Substitutions in a minibinder against an archaeal EF-hand protein

Target, an archaeal EF-hand domain-containing protein (possibly a single domain of it): MDLEDESWSIDEAITNLKNAMKENKQGASDIFSSIDANDDGKINGPELYKGLIEHIGNRLSPGQVSMIINALDMNNDNRIDLAELSVALEEEE

Starting binder, a helical design of 87 residues: SMRERWIRIFRRNLKDLKDSIKEEDFDAVLFYVEVLYMDAKLLQDKKLIKEFKKALKEAIKAAKKKRNYFSLITIIGYKALVDILLQ

In silico complex, binder last:
């Protein structure tokens, strides 16, 4: 796997997440309601990973979760905004 | 470049691993160890691998001190993989 394949893996990780959430009838807000976000509504990789396991099962690896965080992490602080994830997940056609 | 972006991501994950060790949050430690191992394999950067090995030793020490044997065994496994495969 080379670095260009990592970009393909990011798209695959997002698609895998969307499919798993649809199968389990879970939205982003359902997942985030069980996660202890800080005051600014941001979560890190381990928090997202744990929340996903609780709601959709072990469908994504830590690496895939990290890729999702990195794709959406606008501040380069290894955390994402709930709104950012919600929009990305709900842009499905 | 894409390689430079992945080096920056690696370093951020490494910092968060170290913070998780200090906080004794072993769920987070195991998450970052797996992420960093995969990125280390991809990058094959000797300096980054050396820094990761140092953090793995710190994680092992912390897991031993807290008697978290599941985490300890898992982290030792990753340390061995790094020592054998990524030198």
């Amino acid at each position: 796997m080379d670095l260009e394949d990592e970009s393909w893996s990011i798209d695959e990780a997002i698609t895998n997440l969307k499919n798993a959430m649809k199968e389990n009838k879970q939205g982003a807000s359902d997942i985030f309601s069980s996660i202890d976000a800080n005051d600014d509504g941001k979560i890190n990789g381990p928090e997202l990973y744990k929340g996903l396991i609780e709601h959709i099962g072990n469908r994504l690896s830590p690496g895939q979760v990290s890729m999702i965080i990195n794709a959406l992490d606008m501040n380069n602080d290894n955390r994402i905004d709930l709104a950012e994830l919600s929009v990305a997940l709900e842009e499905e056609e | 470049s894409m390689r430079e972006r992945w080096i920056r991501i690696f370093r951020r994950n490494l910092k968060d691993l170290k913070d998780s060790i200090k906080e004794e949050d072993f769920d987070a430690v195991l998450f970052y160890v797996e992420v960093l191992y995969m990125d280390a394999k991809l990058l094959q950067d000797k300096k980054l691998i050396k820094e990761f090995k140092k953090a793995l030793k710190e994680a092992i020490k912390a897991a031993k001190k807290k008697r978290n044997y599941f985490s300890l065994i898992t982290i030792i496994g990753y340390k061995a993989l790094v020592d054998i495969l990524l030198q």

The site on the target comprised a helical surface (Gly45, Pro46, Tyr49, Lys50, Pro62, Gly63, Val65, Ser66, Met67 and Asn70), a polar stretch from Asp73 to Asn78, and the N-terminal residues Met1, Leu3 and Glu6. The binder faced it with helices 1 and 2. All structures and binding effects were computed with a model, not measured.

Each variant was made from, and compared with, the working design, meaning the best one so far. Residues belong to the binder unless assigned to the target.

Variant 1. p.Met2Asp/p.Arg12Lys/p.Tyr32Arg. In helix 1, Met2 had grazed target Leu3, while Arg12 had formed a salt bridge with target Asp73, hydrogen-bonded to target Asn76 and lain against both it and target Asn78. Tyr32, in helix 2, had rested on target Pro46. The variant scored far below the working design. It could not be placed reliably on the target, so no single substitution could be blamed.

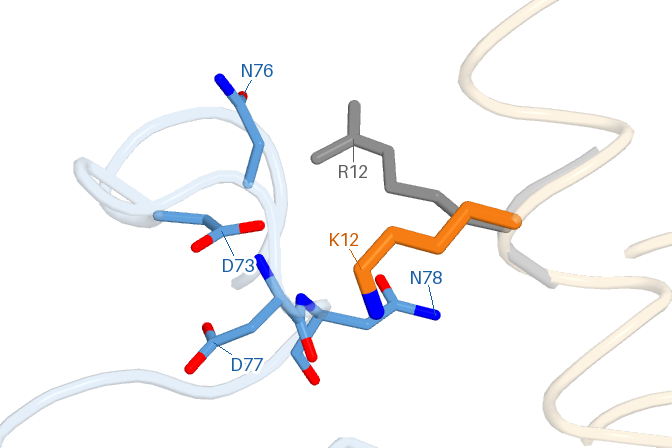
The p.Arg12Lys site, laid onto the earlier design's pose, with the old side chain gray, the new one orange and target Asp73, Asn76, Asp77 and Asn78 blue. Each close-up shows one of several predicted models, with close polar atoms joined by dashes; some don't hold up in repeat predictions, and the text doesn't count them.

Variant 2. p.Asn13His/p.Asp16Asn/p.Phe31Met. Asn13 and Asp16, in helix 1, had each hydrogen-bonded to target Asn78. Phe31, in helix 2, had sat among target Gly45, Pro46, Tyr49, Pro62 and Val65. The combination was predicted to be very harmful. No dependable binding mode emerged, possibly because a polar anchor and a hydrophobic one were disturbed together.

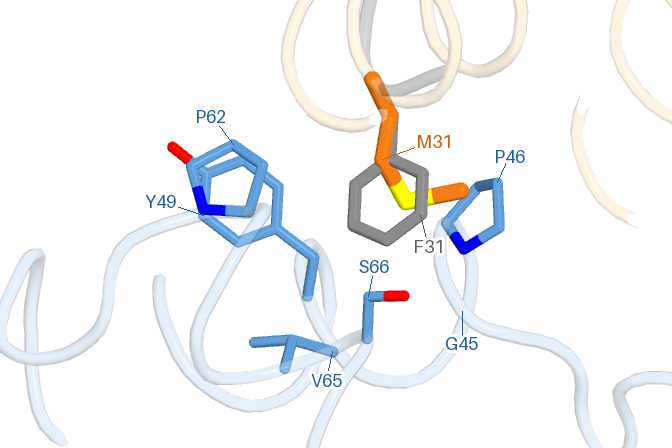
The p.Phe31Met site, laid onto the earlier design's pose, with target Gly45, Pro46, Tyr49, Pro62, Val65 and Ser66.

Variant 3. p.Arg12Gln/p.Asp16Gly/p.Phe31Leu. Arg12 and Asp16 had engaged the target's polar stretch, and Phe31 the patch around target Pro46 and Pro62. Binding was predicted to weaken greatly, and the pose was uncertain. Glycine has no side chain to hydrogen-bond with, and leucine covers less surface than phenylalanine, but the individual effects were not separable.

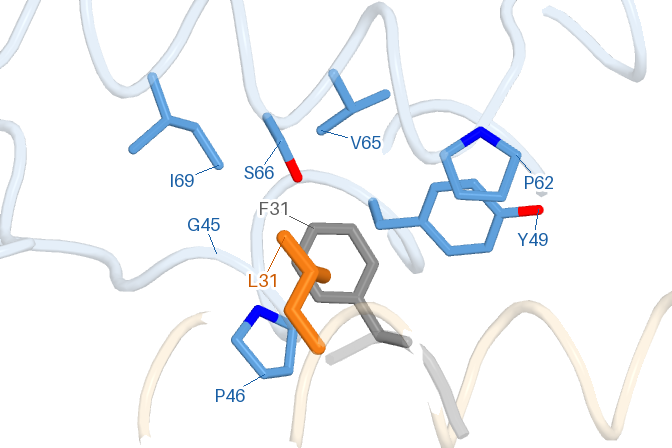
The p.Phe31Leu site with target Gly45, Pro46, Tyr49, Pro62, Val65, Ser66 and Ile69.

Variant 4. p.Glu34Asp. Glu34, in helix 2, had leaned on target Pro62. The substitution was predicted to be harmless but no better, and was not kept. Asp34 still reached that proline, suggesting that the extra methylene was dispensable. Elsewhere, Met38 gained contact with target Gly63 and Met67, and Leu42 left target Leu3.

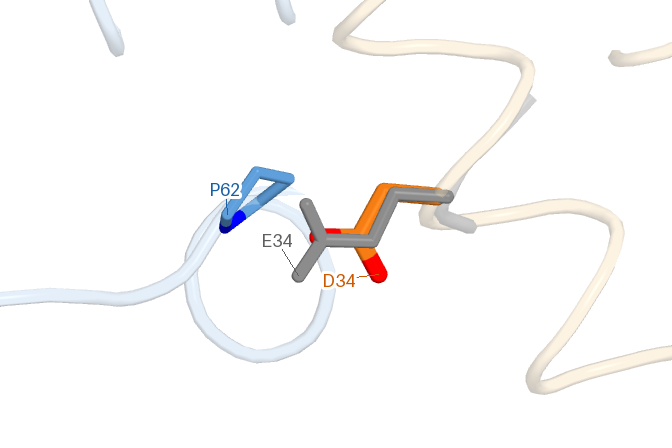
The p.Glu34Asp site with target Pro62.

Variant 5. p.Asp16Pro. Asp16 had hydrogen-bonded to target Asn78. This variant scored below the working design. Pro16 only brushed that asparagine, and Asn13 also lost its bond to it, although Arg12 gained one involving the backbone. Proline lacks both a polar side chain and an amide hydrogen, so it probably removed a bonding partner and distorted helix 1 as well.

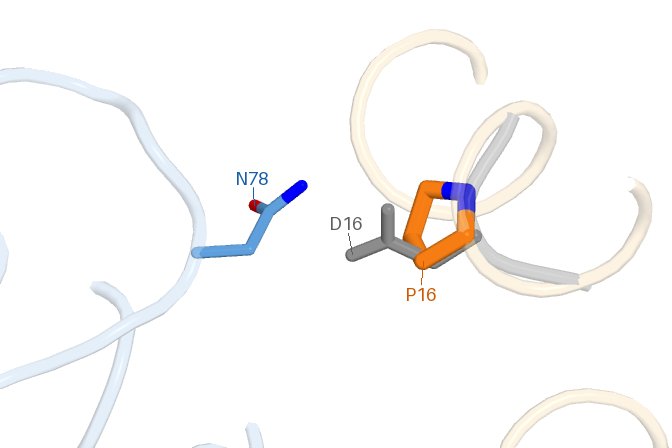
The p.Asp16Pro site with target Asn78.

Variant 6. p.Ile9Leu/p.Arg12Phe/p.Glu34Tyr. Ile9, in helix 1, had touched target Asn70, Arg12 had bonded to target Asp73 and Asn76, and Glu34 had met target Pro62. Together the substitutions were predicted to weaken binding. Leu9 and Tyr34 kept their partners, whereas Phe12 hardly reached target Asn76. A rigid ring may have fitted that loop poorly, though it was not tested alone.

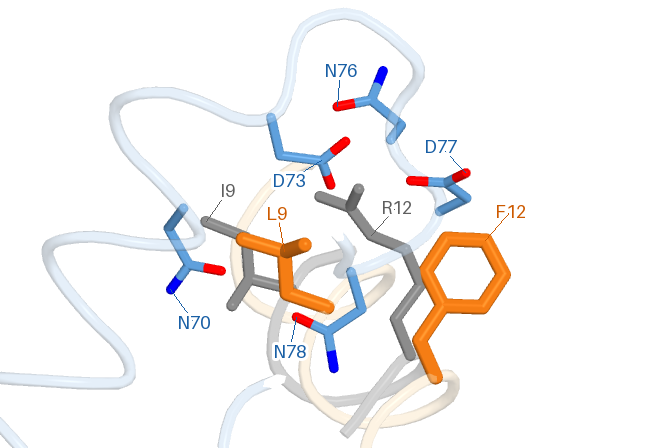
The p.Arg12Phe and p.Ile9Leu sites with target Asn70, Asp73, Asn76, Asp77 and Asn78.

Variant 7. p.Arg3Met. Arg3, near the start of helix 1, had lain against target Leu3. The variant scored level with the working design and was set aside. Met3 made the same contact, and Met38 picked up target Gly63. The positive charge appeared unnecessary, as expected beside a nonpolar partner.

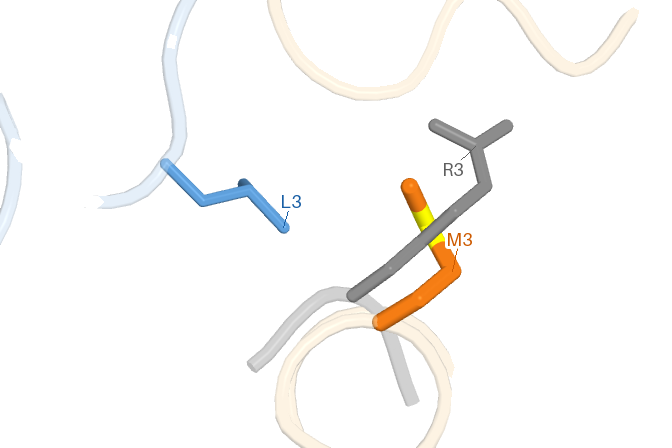
The p.Arg3Met site with target Leu3.

Variant 8. p.Leu42Arg. Leu42, late in helix 2, had contacted target Leu3 and Glu6. The change was predicted to be neutral and was not adopted. Arg42 found no lasting partner despite the acidic target residues nearby, and Trp6 lost target Leu3. Packing against the target's N-terminus therefore seemed to contribute little.

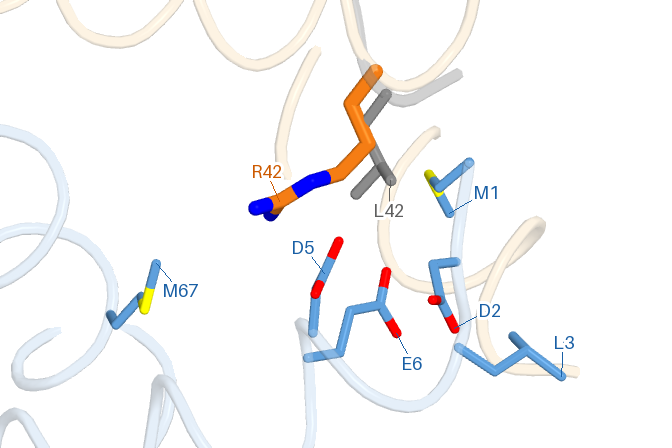
The p.Leu42Arg site with target Met1, Asp2, Leu3, Asp5, Glu6 and Met67.

Variant 9. p.Arg3Phe. The side chain of Arg3 had rested on target Leu3. Predicted binding was essentially unchanged, and arginine stayed. Phe3 covered target Met1 as well as Leu3, Arg12 reached target Asp77 and Met38 reached target Gly63, while Leu42 lost target Leu3. Extra hydrophobic contact at a probably mobile chain end apparently counted for little.

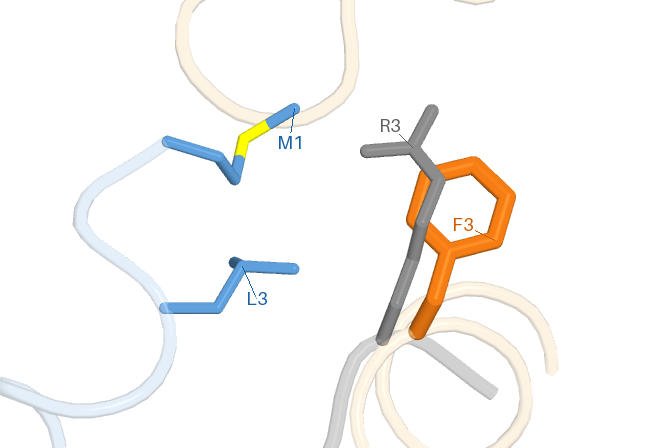
The p.Arg3Phe site with target Met1 and Leu3.

Variant 10. p.Asn13Asp. Asn13 had hydrogen-bonded to target Asn78. The substitution was predicted to be harmless, without enough benefit to be kept. Asp13 preserved the bond, and Asp27 added packing to its salt bridge with target Lys50. Aspartate has the same reach as asparagine and can likewise accept a hydrogen bond, which probably explained the tolerance.

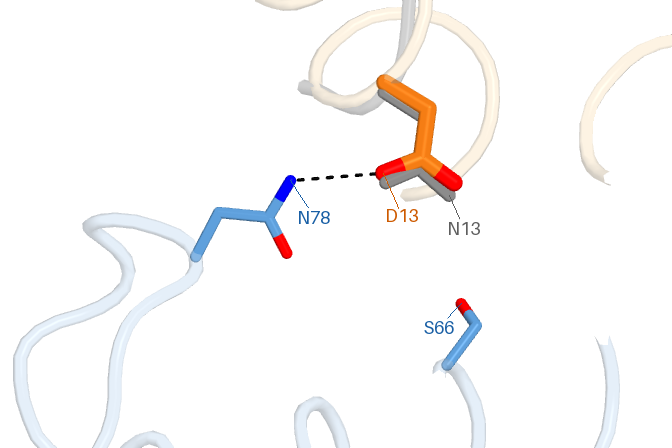
The p.Asn13Asp site with target Ser66 and Asn78.

Variant 11. p.Arg12Leu. Arg12 had supplied the salt bridge to target Asp73, hydrogen bonds to the side chain and backbone of target Asn76, and packing on target Asn76 and Asn78. Leucine was predicted to strengthen binding, and this variant became the working design. Leu12 gave up the polar bonds but still lay against both asparagines. Exposed salt bridges often yield little net energy, and a compact, helix-favoring side chain may have covered the loop at less cost in flexibility.

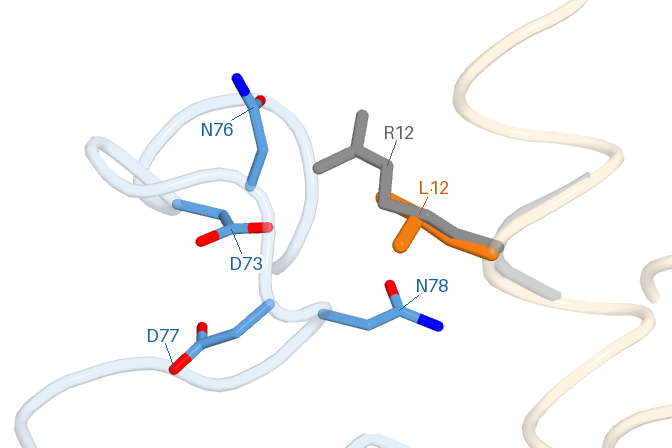
The p.Arg12Leu site with target Asp73, Asn76, Asp77 and Asn78.

Variant 12. p.Leu12Tyr/p.Glu34Trp/p.Leu43Ala. Leu12 had lain against target Asn76 and Asn78, Glu34 had touched target Pro62, and Leu43, in helix 2, had had no regular partner on the target. The variant scored far below the working design. Tyr12 retained only target Asn76, Trp34 spread over target Pro62 and Gly63, and Ala43 stayed out of contact. As in variant 6, aromatics occupied both 12 and 34, so either might have been too bulky. Shortening Leu43 could also have loosened the binder's fold.

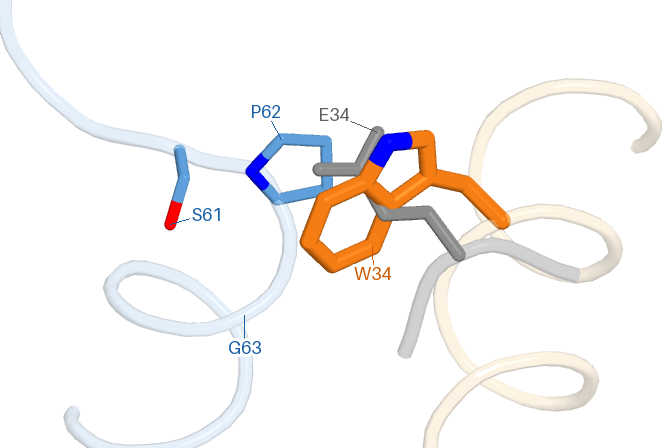
The p.Glu34Trp site with target Ser61, Pro62 and Gly63.

Variant 13. p.Asn13Glu. Asn13 had shared a hydrogen bond with target Asn78. Glutamate was predicted to be very harmful. Glu13 bonded to target Ser66 instead, and Leu12 lost its hold on target Asn78. Since aspartate had been tolerated, albeit alongside Arg12, the added length was a likelier cause than the charge.

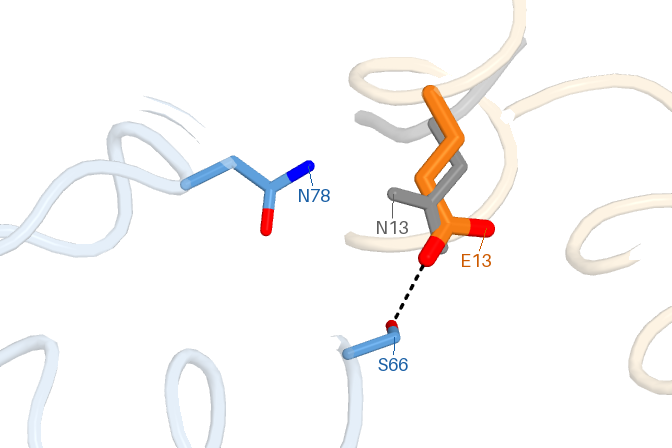
The p.Asn13Glu site with target Ser66 and Asn78.

Variant 14. p.Asp39Trp. Asp39, in helix 2, had made no sustained contact with the target. The variant scored above the working design and replaced it. Trp39 only skimmed target Asn70, too little to explain the gain. Removing an acid near an acidic target, or filling space at the interface edge, might have helped.

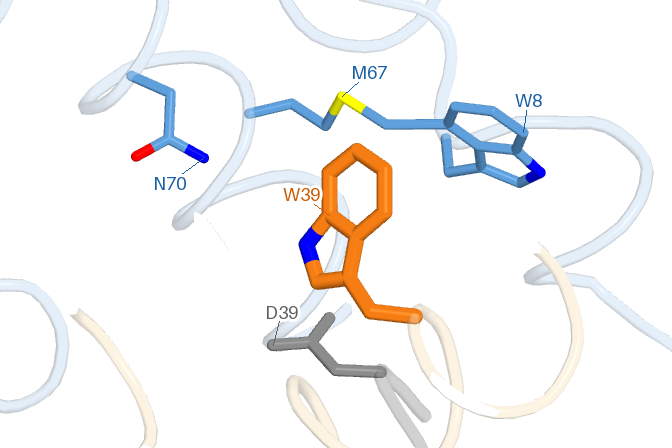
The p.Asp39Trp site with target Trp8, Met67 and Asn70.

Variant 15. p.Trp6Asn/p.Lys15Arg/p.Lys61Arg. Trp6, in helix 1, had by then lost its original contacts with target Leu3 and Glu6. Neither Lys15, in the same helix, nor Lys61, in helix 3, had engaged the target. The set was predicted to be helpful, and all three were carried forward. Arg15 hydrogen-bonded to the backbone of target Asp77, while Asn6 and Arg61 remained out of contact. The far-reaching guanidinium donor offered a plausible explanation, but no variant isolated it.

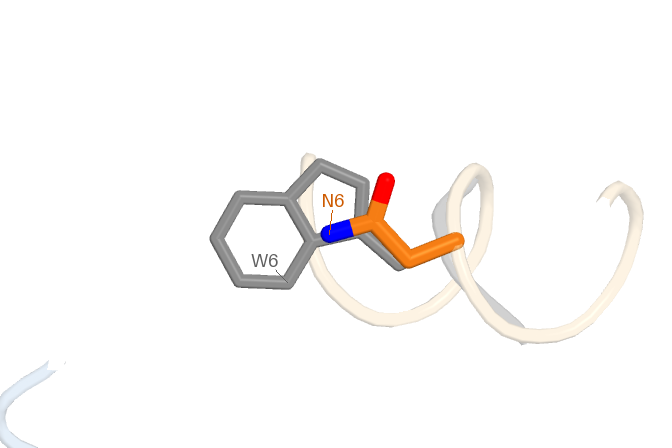
The p.Trp6Asn site, with no target residue close enough to be drawn.

Variant 16. p.Glu51Lys. Glu51, in helix 3, had lain away from the interface. The charge reversal was predicted to make no real difference and was dropped. Lys51 did not reach the target either, and a distant positive charge seemed to offer little.

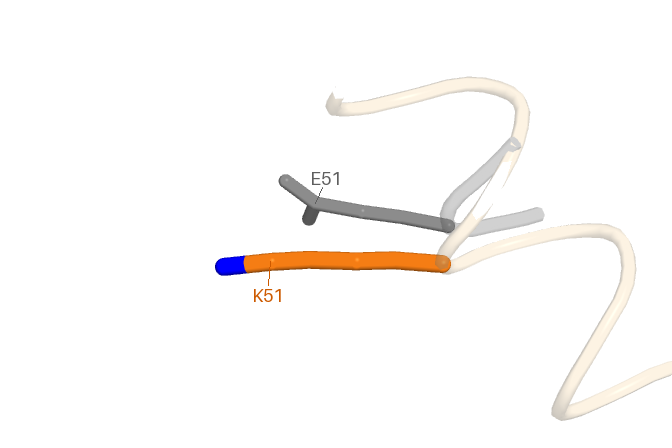
The p.Glu51Lys site, with no target residue close enough to be drawn.

Variant 17. p.Ile9Ala/p.Leu42Met/p.Leu72Ala. Ile9 had touched target Asn70 and Leu42 target Glu6, while Leu72, in helix 4, had had no target partner. The variant scored about the same as the working design, which was retained. Ala9 still met target Asn70, Met42 grazed target Met67, and Ala72 made no contact. Arg5 settled against target Asn70 and Arg8 bonded to and lay on target Asn76, but Asp27 lost its salt bridge to target Lys50. These gains and losses may have cancelled.

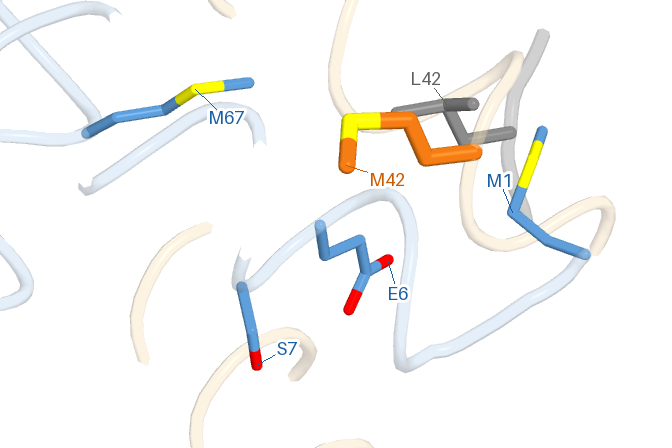
The p.Leu42Met site with target Met1, Glu6, Ser7 and Met67.

Variant 18. p.Lys50Arg. The binder's own Lys50, in helix 3, had made no regular target contact. The exchange was predicted to be neutral and was not kept. Arg50 preserved the charge and also stayed clear of the target, consistent with the lack of effect.

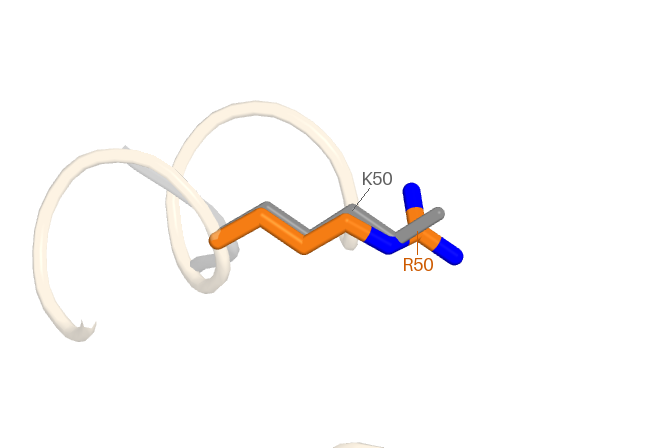
The p.Lys50Arg site, with no target residue close enough to be drawn.

The best design was variant 15, carrying p.Trp6Asn/p.Arg12Leu/p.Lys15Arg/p.Asp39Trp/p.Lys61Arg. It scored far above the starting binder, and its interface was predicted with confidence.

Final binder: SMRERNIRIFRLNLRDLKDSIKEEDFDAVLFYVEVLYMWAKLLQDKKLIKEFKKALKEAIRAAKKKRNYFSLITIIGYKALVDILLQ

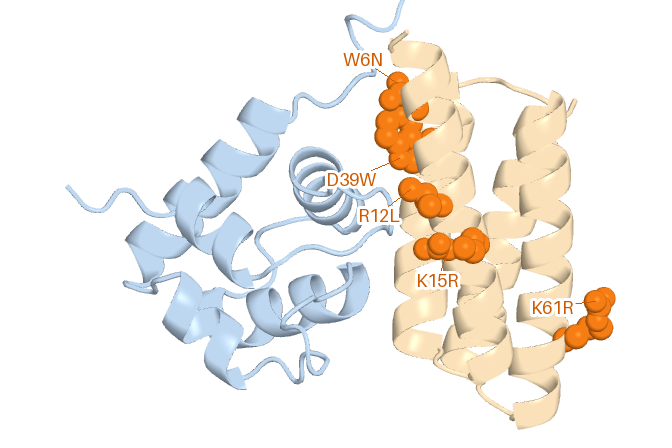
The final complex, with the target pale blue, the binder pale orange and the side chains that differ from the start as orange spheres.

Overall, the predictions favored a binder that held two regions of this target. On the helical surface, aromatic Phe31 sat among target Gly45, Pro46, Tyr49, Pro62 and Val65. It was flanked by Ala28 and Tyr32 on target Pro46, Glu34 and Val35 on target Pro62, and Met38 on target Gly63 and Met67, with Asp27 pairing with target Lys50. The need for Phe31 was only inferred, since it was never replaced alone.

At the target's Asn76–Asn78 loop, the predictions favored a compact aliphatic residue at 12 and short hydrogen-bonding side chains at 13 (Asn or Asp) and 16 (Asp). Arginine at 15 was part of a favorable set, and tryptophan was preferred to aspartate at 39. Positions 3 and 42, near the target's N-terminus, were permissive, as were the remote positions 50 and 51. The changes to avoid, by these predictions, were glutamate at 13, proline at 16 and, on the weaker evidence of combined substitutions, loss of Phe31 or aromatics at 12 and 34 together.